Biochemist: The target is a HicB family protein from Desulfovibrionaceae: MKYMALLNKEKHGFGVSFPDFPDCTTFGADEEEAVDMAHEALAMFVELQLESGMDLPEPMSKQDVLDLPGTGDKKIFGVEVSDDGTDFEAVELTLHRYLLERIEQYADKYGVAPADFLAVAAREAMRKDVFKE

The starting nanobody, numbered sequentially along its chain, is: QVQLQESGGGLVQAGGSLRLSCAASGSVDSIYYMGWYRQAPGKQRELVAVISVDLRIMADSVKGRFTISRDNAKNTVYLQMDSLRPEDTAVYYCNADGLRDGKDRYWGQGTQVTVSS

Modelled complex:
């Protein structure tokens, strides 16, 4: 399913809202982070709705969203989401033991799971396009 | 099993501030999301804010006035409520979600927030 999102410049970054989901807003420090957060936020919000036994609304079209008041100076983009819940997959990774130890120590220092640290690190690396020559 | 302990509710004048906190204990390794819902008399429970490690969701009605934060090391979530309005009067429930390796959502007992005009 695909829902429209609105990107709005704010004082300290970019806000994201979803016209189909008034209770779902999120934020990013820059435009690329805000778009990434929009995908994660909608996926999480949809899971919470489905767990509560609520039906998902029929998505508004891009034109329906453009016709809403107050959207004229906001960017619009589509966000794809599964309607069968939050998708977690278990994966096995082979890492050099020294790197794994450093990952585990860093994650433990801040009270986060290693998998959550890796997800944050991967998003940052992709945002910076670290392999670009 | 996860237990949630809420605190920080009370009576406040319109325009005032409150800070709610919710500490999780027990099988806390399973928790992925923590957050706040609220329920006013005669109304359905509604999402106020939810937080994971680096993601925040806020209801539009409280955006700019409320701030959610989390101390991951203490498994504690906070809701800073500023510029309170009488319409914010409700019982506020802490929520934790164990999607990663548990299947259940956990709820606190609720804490009353009353905003007088």
């Amino acid at each position: 399913m695909k829902y429209m999102a609105l990107l709005n410049k704010e004082k300290h970054g970019f806000g994201v809202s979803f016209p189909d989901f008034p209770d779902c807003t999120t934020f990013g420090a820059d435009e690329e982070e805000a778009v990434d957060m929009a995908h994660e936020a909608l996926a999480m919000f949809v899971e919470l709705q489905l767990e509560s036994g609520m039906d998902l609304p029929e998505p508004m079209s891009k034109q329906d969203v453009l016709d809403l008041p107050g959207t004229g100076d906001k960017k619009i983009f589509g966000v794809e989401v599964s309607d069968d819940g939050t998708d977690f997959e278990a994966v096995e990774l082979t890492l050099h033991r020294y790197l794994l130890e450093r990952i585990e120590q860093y994650a433990d220092k801040y009270g986060v799971a290693p998998a959550d640290f890796l997800a944050v690190a991967a998003r940052e690396a992709m945002r910076k396009d670290v392999f670009k020559e | 099993q996860v237990q949630l302990q809420e605190s920080g509710g009370g009576l406040v004048q319109a325009g005032g501030s409150l800070r709610l906190s919710c500490a999780a204990s027990g099988s806390v390794d399973s928790i992925y999301y923590m957050g706040w819902y609220r329920q006013a008399p005669g109304k359905q429970r509604e999402l106020v804010a939810v937080i994971s490690v680096d993601l925040r969701i806020m209801a539009d009605s409280v955006k700019g006035r409320f701030t959610i934060s989390r101390d991951n090391a203490k498994n504690t979530v906070y809701l800073q409520m500023d510029s309170l309005r009488p319409e914010d009067t409700a019982v506020y429930y802490c929520n934790a979600d164990g999607l990663r390796d548990g299947k259940d959502r956990y709820w606190g007992q609720g804490t009353q927030v009353t905003v007088s005009s």

Where do they meet?

Structural biologist: The nanobody's CDR2 lies against the target's strand residues Thr25 and Thr26 and a helical surface around Ala41, Met44 and Phe45. The target's acidic Glu47, Glu51 and Asp116 are nearby. All structures and binding changes here are computed, not measured.

Biochemist: The first mutant has isoleucine in place of Leu55 and leucine in place of Ile57, both in CDR2.

Structural biologist: It ranks far lower. Leu55 originally nestles among the target's Met37, Glu40, Ala41 and Met44, and Ile57 against Cys24, Ala41, Met44 and Phe45. The mutant cannot be placed reliably. These swaps only move a branch, so shape probably matters here.

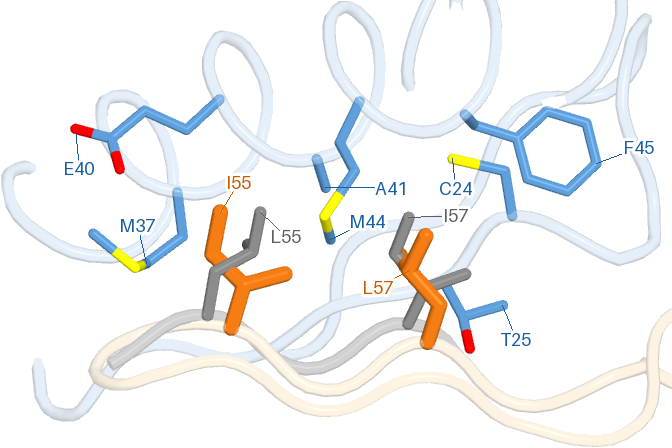
Swaps at 55 and 57 near the target's Ala41 and Met44, with old side chains gray, new ones orange and target residues blue. Only one of the repeated predictions is pictured each time, with dashes for its possible hydrogen bonds; the text follows the consensus of the predictions, so the two can differ.

Biochemist: What about phenylalanine in place of Leu55, with methionine in place of CDR2's Ala59?

Structural biologist: Predicted binding is much weaker, again without a trustworthy arrangement. Both side chains grow, so either might crowd the target, at its helix or at Asp23, which Ala59 touches.

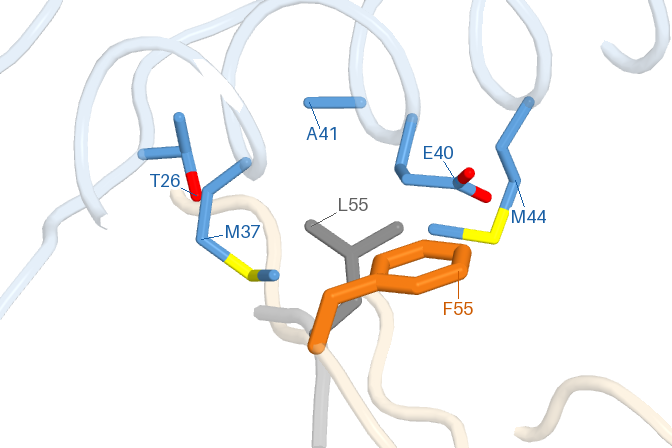
Phe55 laid onto the parent's pose, near the target's Met37 and Met44.

Biochemist: And tryptophan in place of Arg56, plus phenylalanine in place of Ile57?

Structural biologist: The calculation strongly disfavors it and settles on no clear complex. Arg56's backbone hydrogen-bonds to the target's Thr26, and neighboring rings may be too bulky for this CDR2 segment.

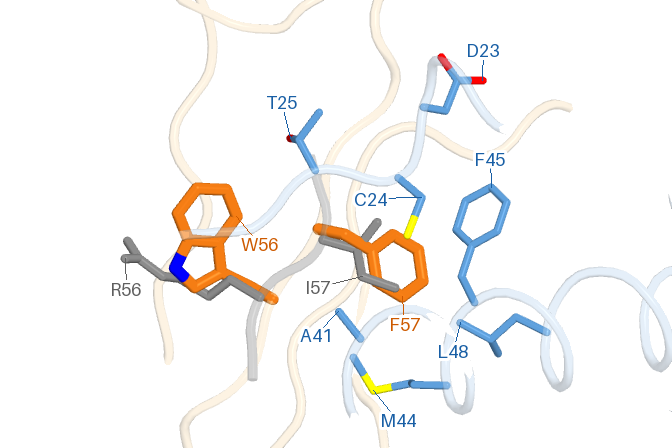
Trp56 and Phe57 with the target's Cys24, Thr25 and Phe45.

Biochemist: Glutamate in place of Val53 in CDR2, and tyrosine in place of Leu99 in CDR3?

Structural biologist: That is a far poorer predicted binder, with uncertain placement. Val53 rests against the target's Val112 and Asp116, where glutamate could meet repulsion. Leu99 only grazes the target's Glu51, but its swap could also contribute.

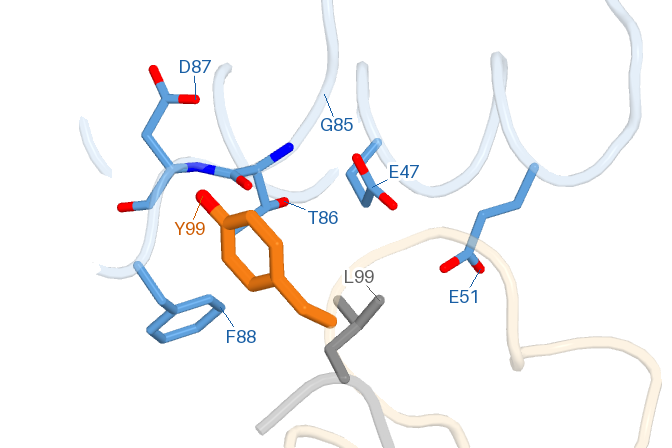
Tyr99 laid onto the parent's pose, near the target's Glu51 and Phe88.

Biochemist: Phenylalanine in place of CDR1's Tyr32, and threonine in place of CDR3's Asp97?

Structural biologist: It ranks lower. Phe32 keeps tyrosine's contact with the target's Asp116 but loses Phe88. Thr97 removes a negative charge near the target's Glu51, yet only brushes Leu48. Any electrostatic relief seems insufficient.

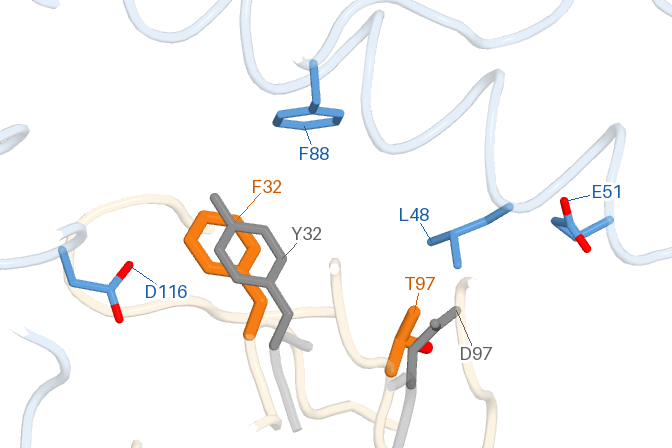
Phe32 and Thr97 with the target's Leu48, Glu51, Phe88 and Asp116.

Biochemist: Isoleucine in place of Arg56, with lysine in place of Asp97?

Structural biologist: Predicted binding is stronger, and this becomes the parent. Ile56 keeps the backbone bond to the target's Thr26. Where aspartate faced the target's like-charged Glu51, Lys97 forms a salt bridge with Glu47. Charge reversal is a plausible reason, though neither swap appears alone.

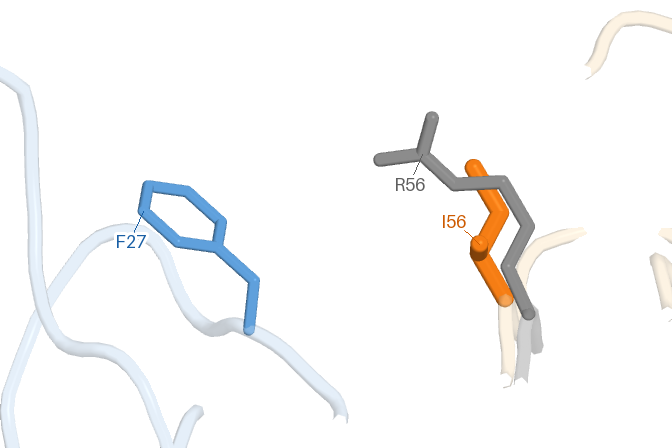
Ile56 beside the target's Phe27.

Biochemist: From there, tryptophan in place of Leu55 and tyrosine in place of Ile56?

Structural biologist: The mutant ranks much lower. Trp55 gains a hydrogen bond to the target's Glu40 but loses Ala41, while Tyr56 adds contact with Phe27. The nanobody's Tyr33 and Arg105 lose packing against the target's Leu48 and Glu51, respectively, suggesting that the rings disturb the wider fit.

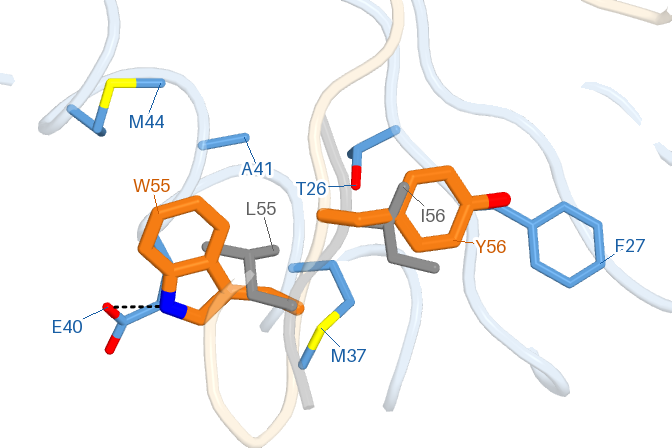
Trp55 and Tyr56 with the target's Phe27, Glu40 and Ala41.

Biochemist: Leucine in place of both CDR1's Ile31 and Val53?

Structural biologist: The ranking is essentially unchanged, so the parent stays. Position 31 loses a marginal contact with the target's Gly111. Leu53 meets the target's Val112, Asp116 and Val120 just as valine does, so its extra bulk apparently adds little.

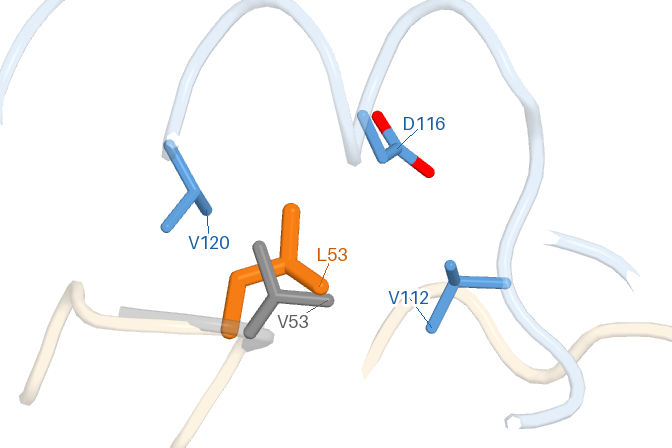
Leu53 with the target's Val112, Asp116 and Val120.

Biochemist: Aspartate in place of CDR1's Tyr33, and alanine in place of Val53?

Structural biologist: This is a better predicted binder, and both swaps carry forward. Tyr33 lies against the target's Met44 and Leu48, whereas Asp33 hardly reaches Met44. Ala53 retains only Asp116. The nanobody's Arg100 loses its salt bridge to Asp116 and Arg105 some packing, but its Ser52, Asp60 and Asn72 gain contacts with the target's Met44, Thr25 and Tyr110, respectively. Smaller side chains may let the nanobody settle differently.

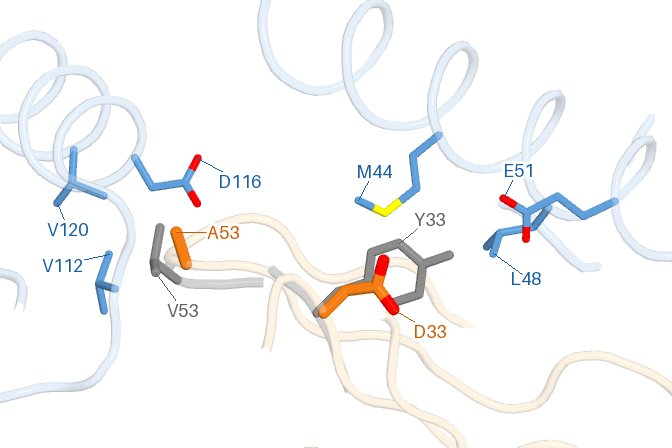
Asp33 and Ala53 with the target's Met44, Leu48 and Asp116.

Biochemist: In CDR3, proline in place of Arg100 and leucine in place of Arg105?

Structural biologist: Predicted binding falls sharply. Pro100 reaches the target's Phe88, where arginine has no lasting partner, but Leu105 gives up the salt bridge to Glu51. Removing positive charge beside an acidic surface is a likely cost, and proline may also constrain the loop.

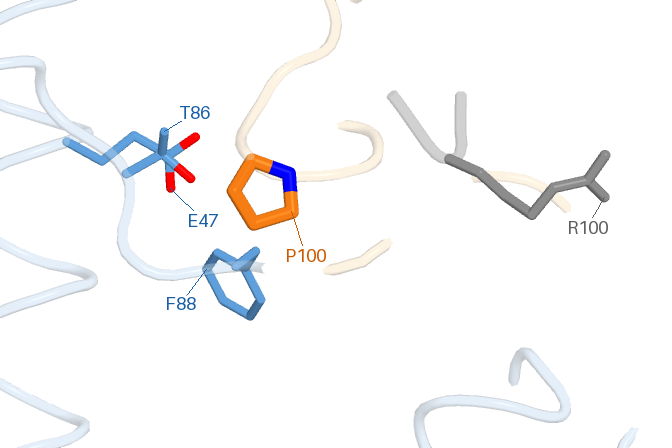
Pro100 near the target's Phe88, with the parent laid onto the mutant's pose.

Biochemist: Threonine in place of CDR2's Asp54, and arginine in place of CDR3's Lys103?

Structural biologist: It is strongly disfavored by the calculation. Thr54 trades the salt bridge with the target's Arg123 for a hydrogen bond to Glu40. Arg103, unlike lysine, engages the target's Glu47 and Phe88, while the nanobody's Ser52 leaves Met44. These mixed changes don't readily explain so large a drop.

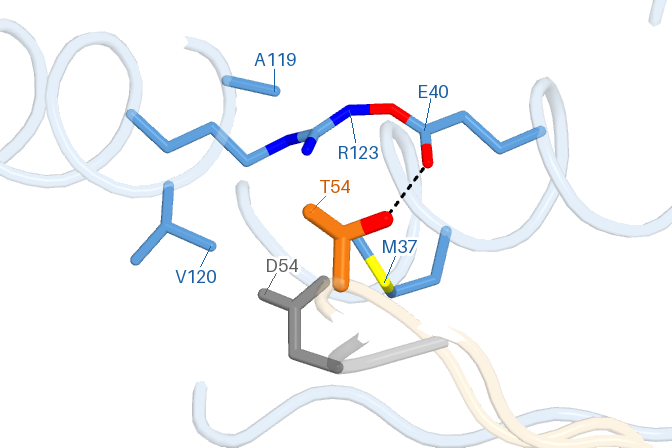
Thr54 with the target's Glu40, Val120 and Arg123.

Biochemist: Valine in place of Ile57, again with arginine in place of Lys103?

Structural biologist: This ranks below the parent. Val57 keeps the target's Cys24 and Ala41 but loses Met44 and Phe45, and Arg103 merely skims Glu51. The nanobody's residues 52 to 54 also shed contacts. Valine may underfill the site, though arginine could share the blame.

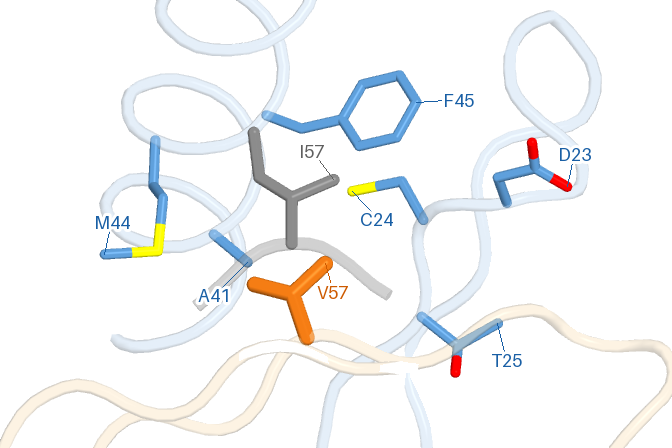
Val57 with the target's Cys24, Ala41, Met44 and Phe45.

Biochemist: Valine in place of Leu55, and isoleucine in place of Met58 in CDR2?

Structural biologist: Predicted binding is about level, leaving the parent in place. Val55 loses the target's Met37 but holds Glu40, Ala41 and Met44. Ile58 preserves the backbone bonds to the target's Thr25 and adds packing there. The nanobody's Val50 and Arg100 also gain contacts, perhaps offsetting the loss.

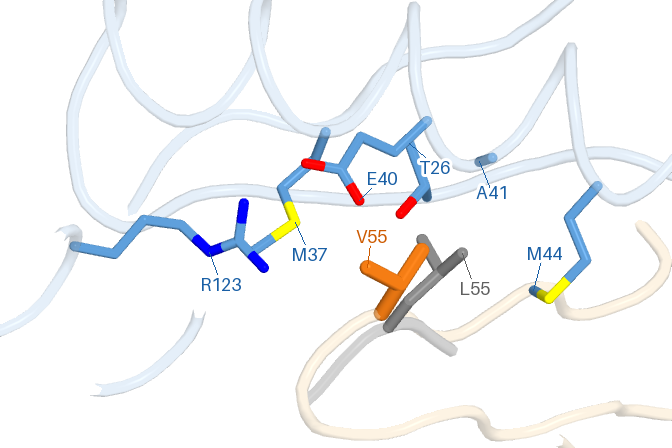
Val55 with the target's Met37, Glu40, Ala41 and Met44.

Biochemist: Threonine in place of Asp54 again, now with leucine in place of CDR3's Gly98?

Structural biologist: It ranks about the same and is not kept. Thr54 moves from the target's Val120 and Arg123 to Asp116, while position 98 remains unengaged. The Arg123 salt bridge thus seems dispensable here, casting suspicion on Arg103, or its combination with Thr54, in the earlier drop.

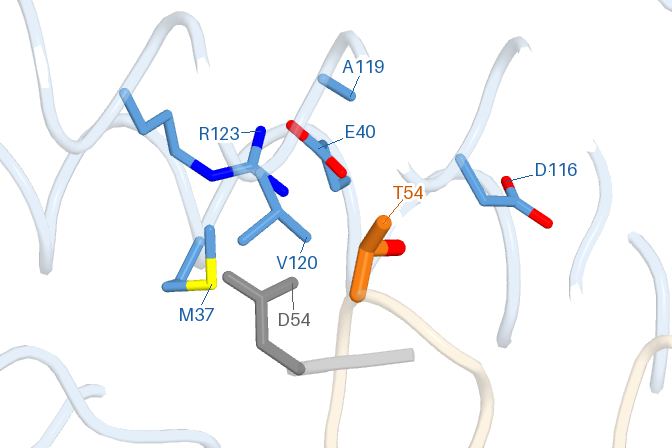
Thr54 with the target's Asp116, Val120 and Arg123.

Biochemist: Arginine in place of Leu55, with leucine in place of Ile57?

Structural biologist: The calculation heavily disfavors it and gives no dependable structure. Arginine brings length and charge to a largely hydrophobic spot. However, Leu57 also appears in the first mutant, so it could account for both results.

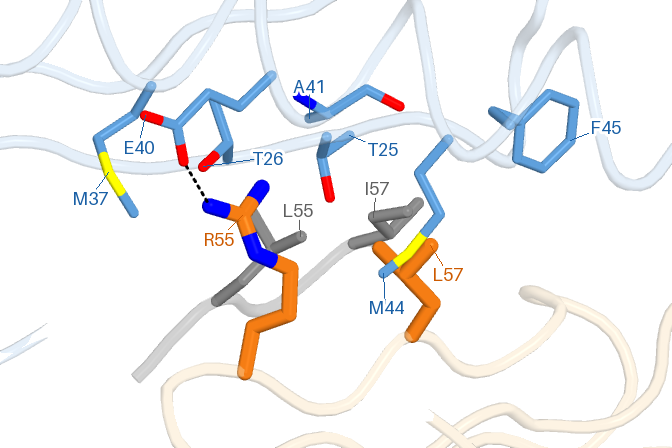
Arg55 and Leu57 with the target's Glu40, Ala41 and Met44.

Biochemist: Methionine in place of Ile57, and asparagine in place of Ala59?

Structural biologist: It is a much poorer predicted binder. Met57 keeps isoleucine's partners and Asn59 adds a hydrogen bond to the target's Asp23, although the nanobody's Ser52 loses Met44. The contacts leave the size of this drop unexplained.

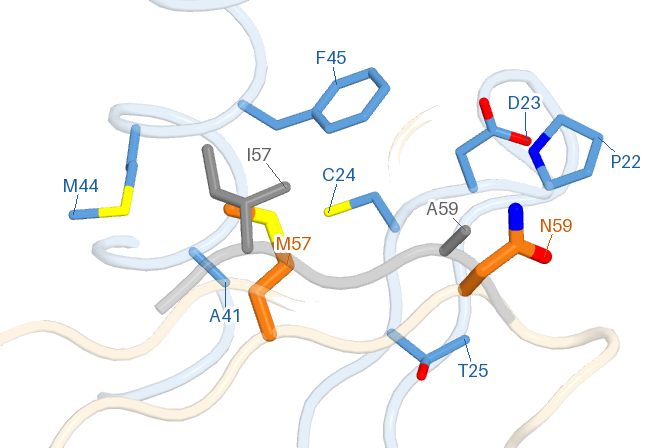
Met57 and Asn59 with the target's Asp23, Met44 and Phe45.

Biochemist: Which design comes out best overall?

Structural biologist: The one with Asp33, Ala53, Ile56 and Lys97. It ranks far above the start, with a confidently modelled interface: QVQLQESGGGLVQAGGSLRLSCAASGSVDSIYDMGWYRQAPGKQRELVAVISADLIIMADSVKGRFTISRDNAKNTVYLQMDSLRPEDTAVYYCNAKGLRDGKDRYWGQGTQVTVSS

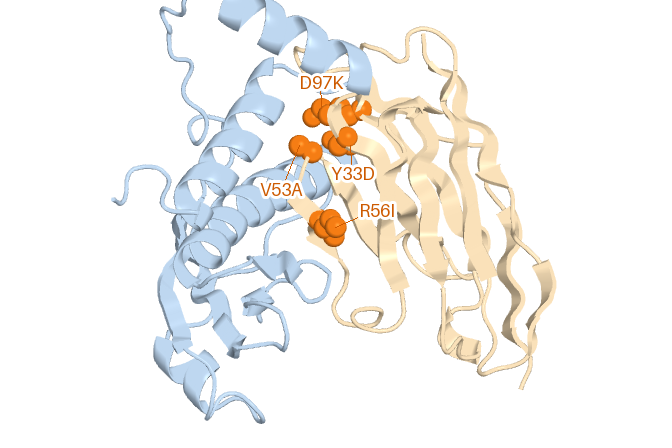
The final complex, with the target pale blue, the nanobody pale orange and changed side chains as orange spheres.

Biochemist: So what does this target want?

Structural biologist: The predictions favor a CDR2 whose backbone bonds to the target's Thr25 and Thr26 through positions 58 and 56, while Leu55 and Ile57 cover the hydrophobic surface around Ala41 and Met44. Every mutant replacing Ile57 ranks lower, and valine is the only substitute tolerated at 55. Positive charge is favored in CDR3, where Lys97 ends up bridging the target's Glu47 and Glu51, and Arg105 pairs with Glu51. Small side chains at 33 and 53 do well together.

The calculations argue against rings at 55 to 57, larger residues at 59, glutamate at 53, arginine at 103 and stripping CDR3 of its arginines. All swaps come in pairs, so these single-position preferences remain inferences.